# Editing an antibody against a Brevibacillus protein

The binder covers a patch of helices and loops, mixing charged, polar and aromatic side chains, on a putative DNA-binding protein from Brevibacillus. Structures and binding effects here all come from computation, not experiment.

Target: MILLETVGQRIRKLRKANNWTQEQFANRVNVSPQKVSNWERDYTSPSVEDIARIAQICNTESDYILTGRTSPLTSSAKSDKHLSEFENLFFFELDKLSEEDKKKALEHVRYLRYIAEQQK

Starting antibody Fv: VH: QVQLQESGPGLVKPSETLSLTCTVSGGSVGGLQKSWIRQPPGKGLEWIGYINSLGRTSYNPSLKSRVTISVDTAKNQFSLNLNSVTAADTAVYYCARIEEEESDDVNYAWSAMVWGQGTPVTVSS VL: DIVMTQSPLSLPVTPGEPASMSCRSSQSLLDEDDNEYFDWYLQKPGQSPQLLIYLASKRASGVSDRFSGSGSGTNFTLKISRVEAEDVGVYYCMQSVNKIYTFGPGTKVDIK

This is the structural model for those sequences.
């Protein structure tokens, strides 16, 4: 029974790797320190926009933050995020939603992943 | 405005399973940390457990062998199951969920929660 | 588990006068990022608990400035500068430093 590393745990690792306090990191991402704390504690989830800013600021890829599949130090200068056709369609539909409904969609996707992991 | 409402039987027989449901209205059940807390008559608050934004759970060690918290996103509800109840499980049961942070609210309180009104449960023959 | 204790357990007060109560934890509530995940809640008669103080000293939104929290590490204090009748209820401290949360036993504040 292996628990996967969370988005929040990866954000914390990226922040610690840069020797930033939560306040310093929050200022760079343009959010409150409590929002960073809530992300890192898995109380709430960062938005797609927040993930993109974190990736840029930490010089890593959004895909690493979302999935953990690539190196945290993979340079974004070499890689553009390469999206499958499904991912492009998903983001297209997501972009049509209100910010509230985007949060609901993300919450549901994360729940489904947890359920799928429990069935392994 | 987000509101939480507990529902379930007010009377449960010893050795049976207590099942409670918290219905969320005006907001989402998923992706935010959700908790159950109880208060025995005349006593203090006791944390039962949470299910976090990723669906992972943590339970009070004194209850862990008997408790399950789950989410039903289709119904916008989350639930508590407490197995093998005794009279010691008589309490008012509260559900709670982390408050959604507004992007512009620099004064948002850490760990702020929206609470239900509480539902009394009696365990008796 | 982190054990939380409160003193006094019963605190009779007179409206208009100050009140003070304390909470002690069995271990430091300071996490590795120097946050203290220590809260004060008030449960008024017949109501659900409401957050008063978070991070040991910060007032929650809408909470009167008559309430102040202080302390660090293992010792925490809640003060009410001038008690009002609506302050009657039970005050609970709570920690959420790790994955196992604990409440204190409560301080019951009543009018004399």
């Amino acid at each position: 029974m292996i628990l996967l590393e969370t988005v929040g745990q990866r954000i914390r690792k990226l922040r610690k790797a840069n020797n930033w306090t939560q306040e310093q990191f929050a200022n760079r991402v343009n959010v409150s320190p409590q929002k960073v704390s809530n992300w890192e504690r898995d109380y709430t989830s960062p938005s797609v926009e927040d993930i993109a800013r974190i990736a840029q600021i930490c010089n890593t890829e959004s895909d690493y933050i979302l999935t953990g599949r690539t190196s945290p130090l993979t340079s974004s200068a070499k890689s553009d995020k390469h999206l499958s056709e499904f991912e492009n369609l998903f983001f297209f539909e997501l972009d049509k939603l209100s910010e509230e409904d985007k949060k609901k969609a993300l919450e549901h996707v994360r729940y489904l992943r947890y359920i799928a992991e429990q069935q392994k | 405005q987000v509101q939480l409402q507990e529902s379930g039987p007010g009377l449960v027989k010893p050795s049976e399973t207590l099942s409670l449901t918290c219905t969320v209205s005006g907001g989402s059940v998923g992706g935010l940390q959700k908790s159950w807390i109880r208060q025995p008559p005349g006593k203090g608050l006791e944390w039962i457990g949470y299910i976090n934004s990723l669906g992972r759970t943590s339970y009070n060690p004194s209850l862990k062998s008997r408790v399950t918290i789950s989410v039903d996103t289709a119904k916008n509800q989350f639930s508590l199951n407490l197995n093998s109840v005794t009279a010691a499980d008589t309490a008012v049961y509260y559900c709670a969920r982390i408050e959604e942070e507004e992007s512009d609210d620099v004064n948002y309180a850490w760990s702020a929660m929206v609470w239900g009104q509480g539902t009394p449960v009696t365990v008796s023959s | 588990d982190i054990v939380m204790t409160q003193s006094p357990l019963s605190l009779p007060v007179t409206p208009g006068e100050p009140a003070s109560m304390s909470c002690r934890s069995s271990q430091s509530l300071l996490d590795e990022d120097d946050n203290e995940y220590f809260d004060w809640y008030l449960q008024k008669p017949g109501q659900s608990p409401q957050l008063l103080i978070y991070l040991a000293s910060k007032r929650a939104s809408g909470v009167s400035d008559r309430f102040s929290g202080s302390g660090s590490g293992t010792n925490f204090t809640l003060k009410i500068s001038r008690v009002e009748a609506e302050d009657v209820g039970v005050y609970y401290c709570m920690q959420s430093v790790n994955k196992i949360y604990t409440f204190g036993p409560g301080t019951k504040v009543d009018i004399k």

HC and LC mark the binder's heavy and light chains; unmarked residues are the target's. Numbering is sequential along each chain. Each design is compared with the baseline, the best design so far.

## Design 1

Would HC L54S leave the binder holding the target any differently from the baseline?

Prediction: Yes, more strongly. In CDR-H2, leucine rests against T6 and D42. Serine keeps the T6 contact and hydrogen-bonds to D42, whose carboxylate probably prefers a hydroxyl neighbour. HC G31 also gains a backbone bond with S45. This becomes the baseline.

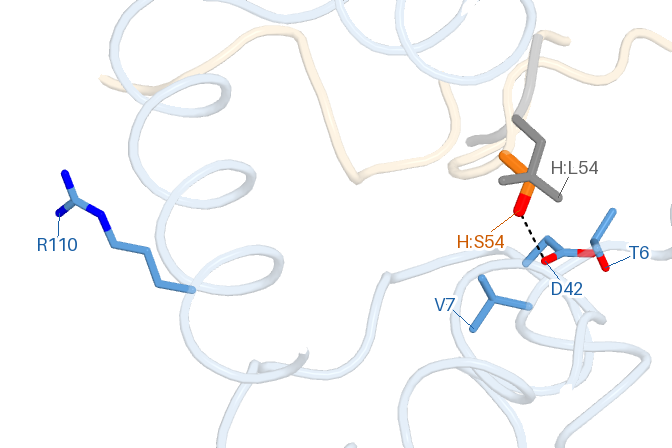
HC L54S near T6 and D42, with the old side chain gray, the new one orange and target residues blue. Dashes in these pictures mark polar contacts in a single prediction; only those that persist from model to model count as bonds in the text.

## Design 2

What is the binding outcome of HC S53L?

Prediction: A large reduction. This CDR-H2 serine hydrogen-bonds to the backbone of D42 and T44. Leucine lies against Y43, T44 and S45 but loses those bonds, suggesting its bulk keeps the loops apart.

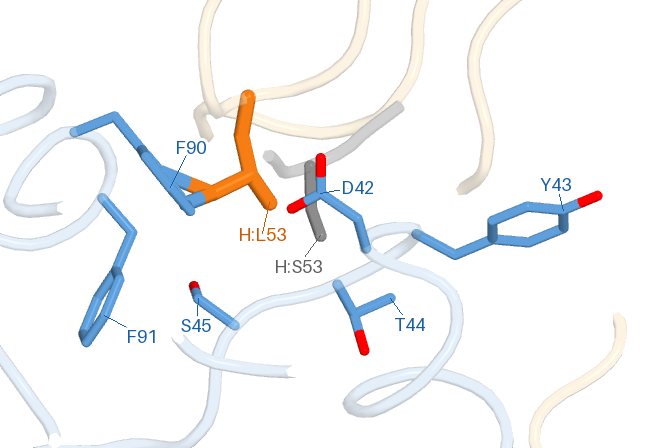
HC S53L beside D42, Y43, T44 and S45.

## Design 3

Is LC S96N worth pursuing?

Prediction: No, it binds worse. Like serine, asparagine in CDR-L3 bonds to R41 through backbone and side chain, and it adds a bond to Y43. The contacts do not explain the decline.

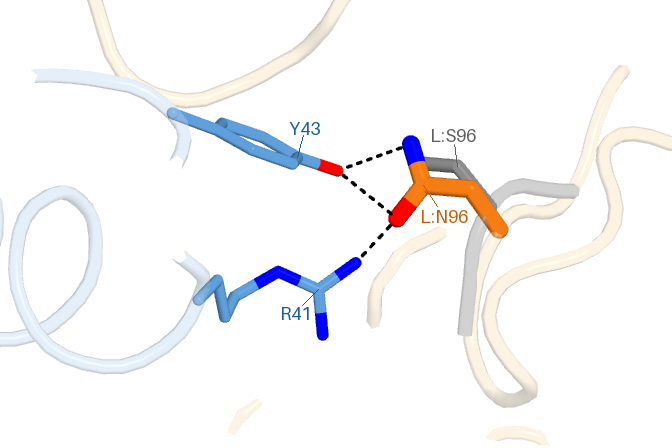
LC S96N with R41 and Y43.

## Design 4

Is binding preserved with HC S53N?

Prediction: No, it is reduced. Asparagine bonds to S45 and the T44 backbone but gives up serine's bonds to D42. The HC G31–S45 and HC S54–D42 bonds also disappear. Even a polar replacement seems too large here.

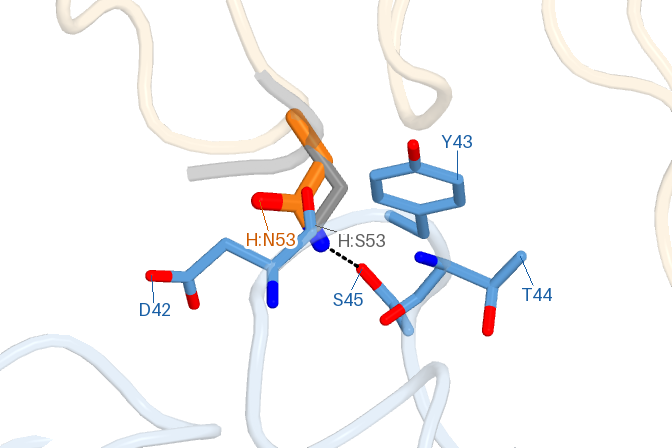
HC S53N beside D42, T44 and S45.

## Design 5

Tighter or looser binding after HC R56N?

Prediction: Neither, really. The CDR-H2 arginine bonds to the L4 backbone and leans on T6, while asparagine only grazes T6. Those contacts appear dispensable, and the baseline stays.

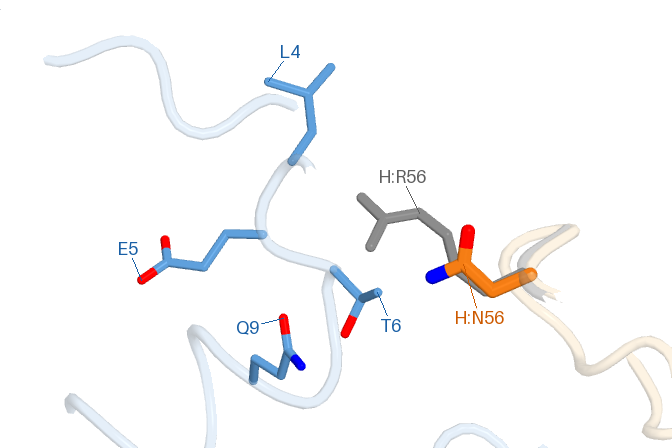
HC R56N near L4 and T6.

## Design 6

What does HC L32Y/Y108H with LC D33R do to affinity?

Prediction: Lowers it sharply, leaving no reliable pose. In the baseline, HC L32 touches T44, HC Y108 brushes S32, and LC D33 forms salt bridges with R12 and R15. An arginine facing those arginines could be repelled, though no edit is isolated.

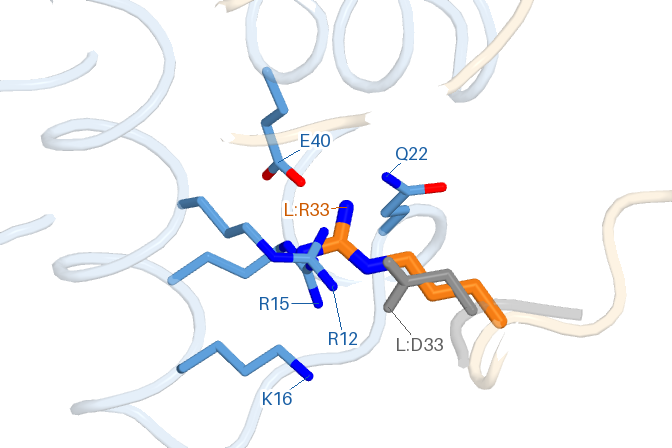
LC D33R laid onto the baseline pose, with R12, R15, K16, Q22 and E40.

## Design 7

Would LC Y37L change how strongly the binder holds?

Prediction: Yes, it holds more weakly. The CDR-L1 tyrosine bonds to S37 and lies against R41. Leucine, shorter and without a hydroxyl, hardly reaches R41, and LC S96 loses its backbone bond there. New light-chain contacts with Q34 apparently cannot compensate.

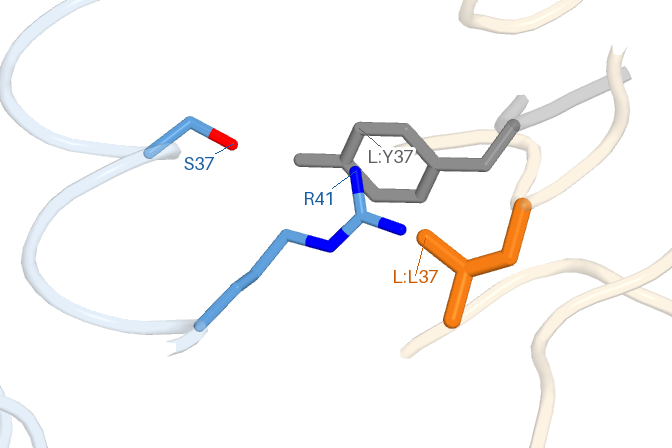
LC Y37L with S37 and R41.

## Design 8

What is the binding outcome of HC S28G/S53D with LC S96Y?

Prediction: A large reduction, with no trustworthy pose. HC S28 has no lasting contact to lose, but the other serines bond to D42, T44 and R41. Aspartate near D42 may be repelled and tyrosine may crowd R41; their effects cannot be separated.

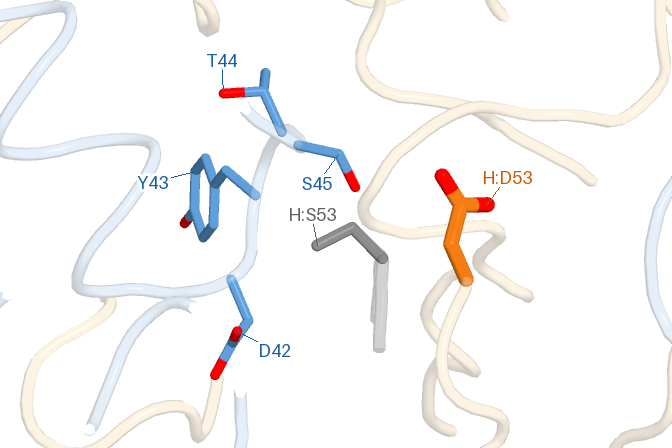
HC S53D laid onto the baseline pose, beside D42, Y43, T44 and S45.

## Design 9

Is HC L32R worth pursuing?

Prediction: Yes, it binds better. Leucine and arginine both rest on T44 from CDR-H1, so the contacts leave the gain unexplained. The edit joins HC L54S in the baseline.

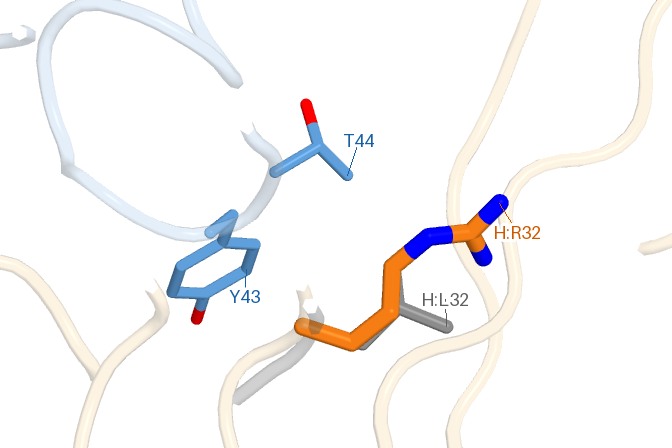
HC L32R near Y43 and T44.

## Design 10

Is binding preserved with HC R32Y?

Prediction: Yes, essentially. Tyrosine also rests on T44, so positive charge seems unnecessary here. This tolerance points suspicion at the other edits in design 6. The baseline keeps arginine.

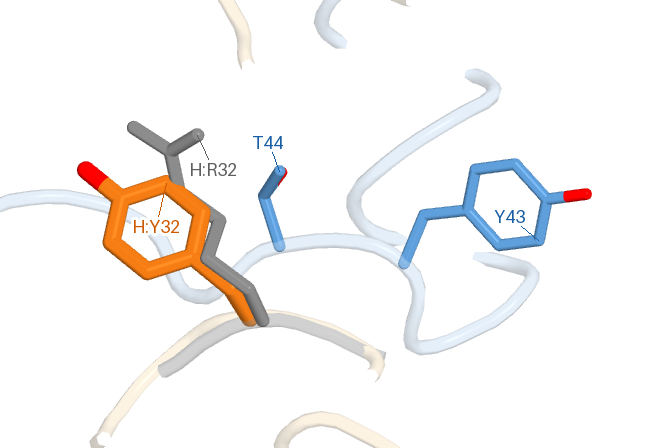
HC R32Y near Y43 and T44.

## Design 11

Tighter or looser binding after HC N52L?

Prediction: Looser. The CDR-H2 asparagine sits against D42. Leucine touches Y43 as well, but HC S54 loses its D42 bond and HC S53 its packing on T44. A hydrophobic group may unsettle this polar cluster.

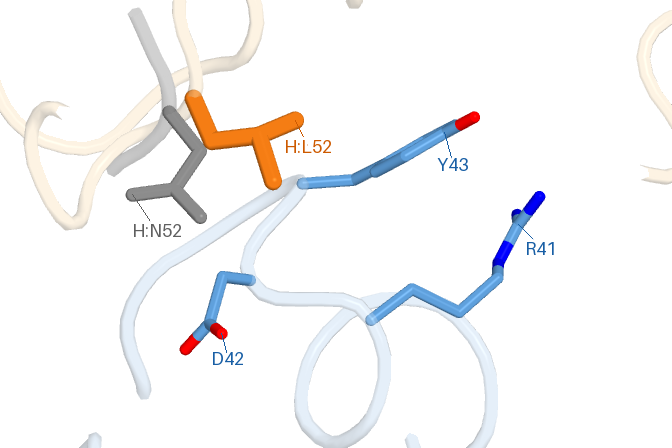
HC N52L with R41, D42 and Y43.

## Design 12

What does HC S53M/E100Q with LC Y37E do to affinity?

Prediction: Lowers it greatly, and the pose becomes uncertain. Methionine enlarges HC 53, glutamine removes the charge that pairs HC E100 with K35, and glutamate replaces the ring against R41. Any of these could contribute.

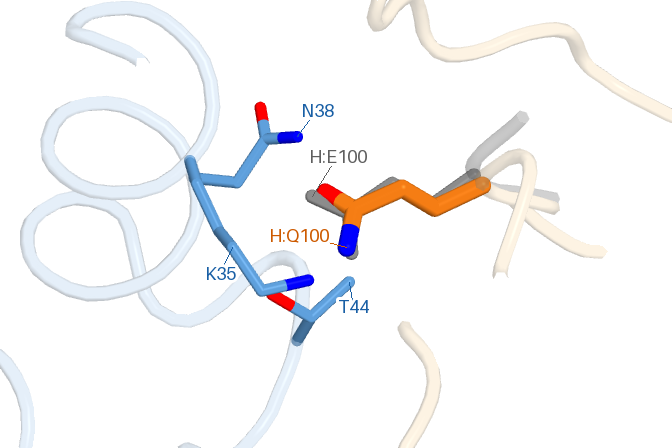
HC E100Q laid onto the baseline pose, with K35, N38 and T44.

## Design 13

Would HC I98F/A109V/S111Q make the binder hold any differently?

Prediction: Yes, more strongly. In CDR-H3, isoleucine touches only Y43, whereas phenylalanine spans N38, Y43 and T44. Valine settles against Q34, which alanine merely skims. Glutamine gives up serine's bond to N38. Fuller packing plausibly outweighs that loss, but no single edit can take credit. All three enter the baseline.

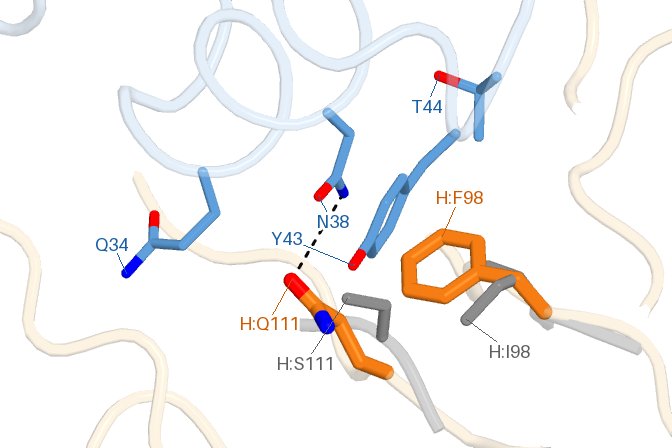
HC I98F/S111Q among Q34, N38, Y43 and T44.

## Design 14

What is the binding outcome of HC S53R?

Prediction: A large reduction. Arginine keeps the backbone-to-backbone bond with D42 and adds a D42 salt bridge and an S45 bond. However, serine's side-chain bonds to the target backbone vanish. The likely cost is fitting a long residue into a tight space.

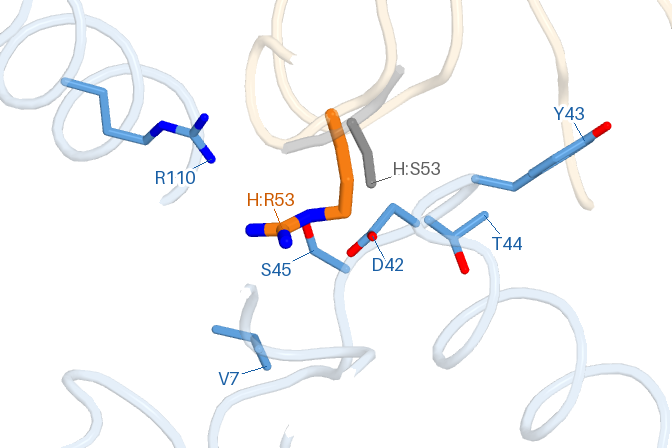
HC S53R beside D42, T44 and S45, with the old binder laid onto the new pose.

## Design 15

Is HC S53A worth pursuing?

Prediction: Not for binding, which is about unchanged. Alanine lacks the hydroxyl but keeps the backbone bond with D42 and the packing on T44. Since every larger replacement fares worse, smallness appears to matter more than the hydroxyl. Serine stays.

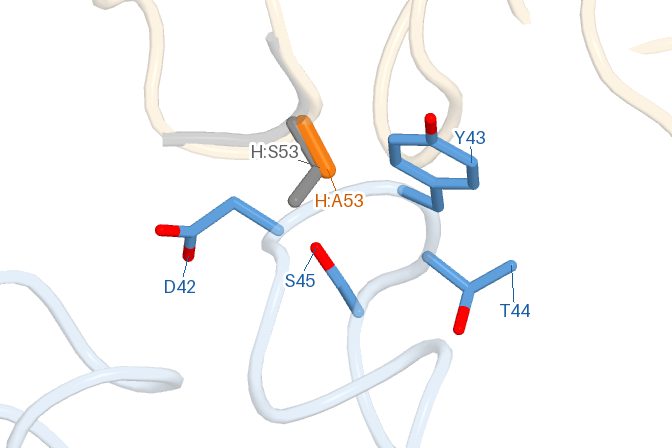
HC S53A beside D42, Y43, T44 and S45.

## Design 16

Is binding preserved with HC Q33L?

Prediction: Yes, essentially. In CDR-H1, both residues lie against Y43 and bond to it backbone to backbone, which presumably makes the glutamine amide expendable. The edit is not carried forward.

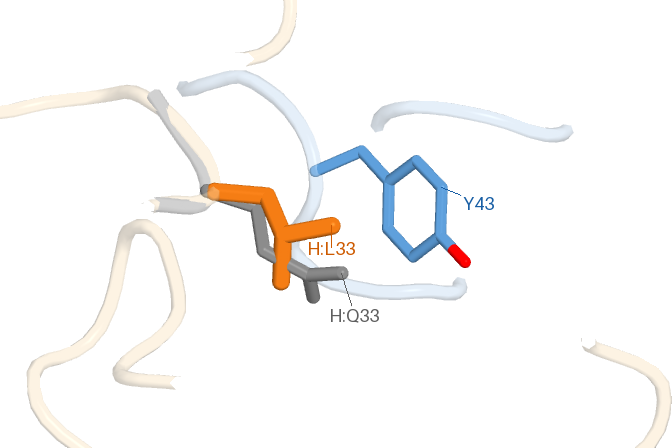
HC Q33L next to Y43, with the old binder laid onto the new pose.

## Design 17

Tighter or looser binding after HC V106P?

Prediction: Neither, really. This CDR-H3 valine only skims N30, V31 and S32, and proline skims the last two. Little seems to depend on this edge position, and valine stays.

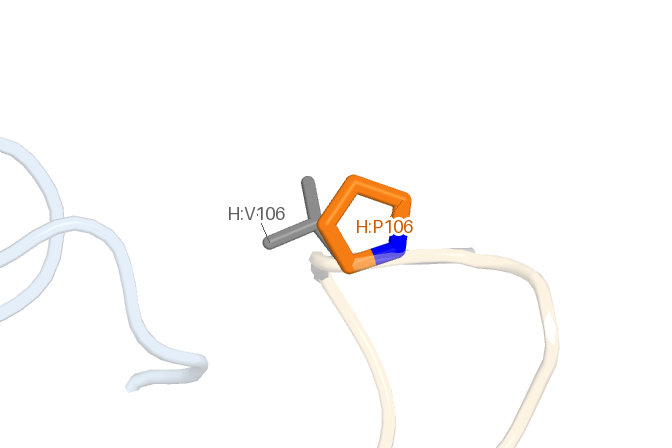
HC V106P, with the old binder laid onto the new pose and no target residue near enough to draw.

## What the target wants

The best is design 13, carrying HC L32R/L54S/I98F/A109V/S111Q. It has a confidently modelled interface and is predicted to bind far better than the start.

Final sequence: VH: QVQLQESGPGLVKPSETLSLTCTVSGGSVGGRQKSWIRQPPGKGLEWIGYINSSGRTSYNPSLKSRVTISVDTAKNQFSLNLNSVTAADTAVYYCARFEEEESDDVNYVWQAMVWGQGTPVTVSS VL: DIVMTQSPLSLPVTPGEPASMSCRSSQSLLDEDDNEYFDWYLQKPGQSPQLLIYLASKRASGVSDRFSGSGSGTNFTLKISRVEAEDVGVYYCMQSVNKIYTFGPGTKVDIK

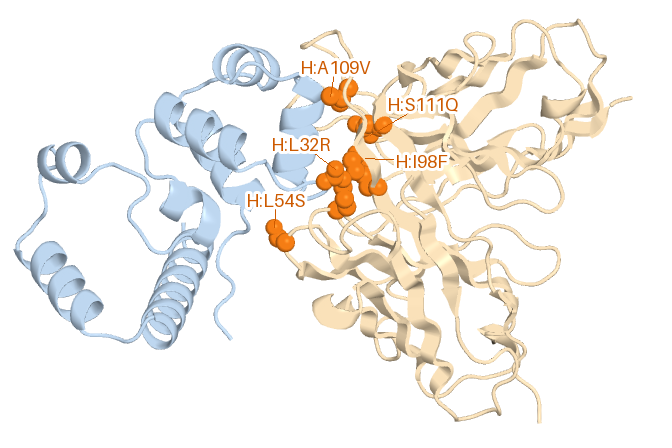
The final complex, with the target pale blue, the binder pale orange and changed side chains as orange spheres.

The predictions favor a close fit along the D42–S45 loop, held by backbone bonds from HC 31, 33 and 53. They favor serine or alanine at HC 53, with asparagine at HC 52 and serine at HC 54 beside D42. Arginine or tyrosine suits HC 32. HC F98 and V109 add packing over Y43 and Q34, though they are supported only together with HC Q111.

Around R41, the favored residues are LC Y37 and S96. Acidic LC E32 and D33 complement R12, R15 and K16, and HC E102 meets K35, although none is tested alone. HC 33, 56 and 106 tolerate the replacements tried.

The predictions argue against bulk at HC 53, leucine at HC 52 or LC 37, and asparagine at LC 96. Reversing the charge at LC 33 also looks risky. On this surface, an added hydrogen bond or salt bridge is no guarantee of better predicted binding.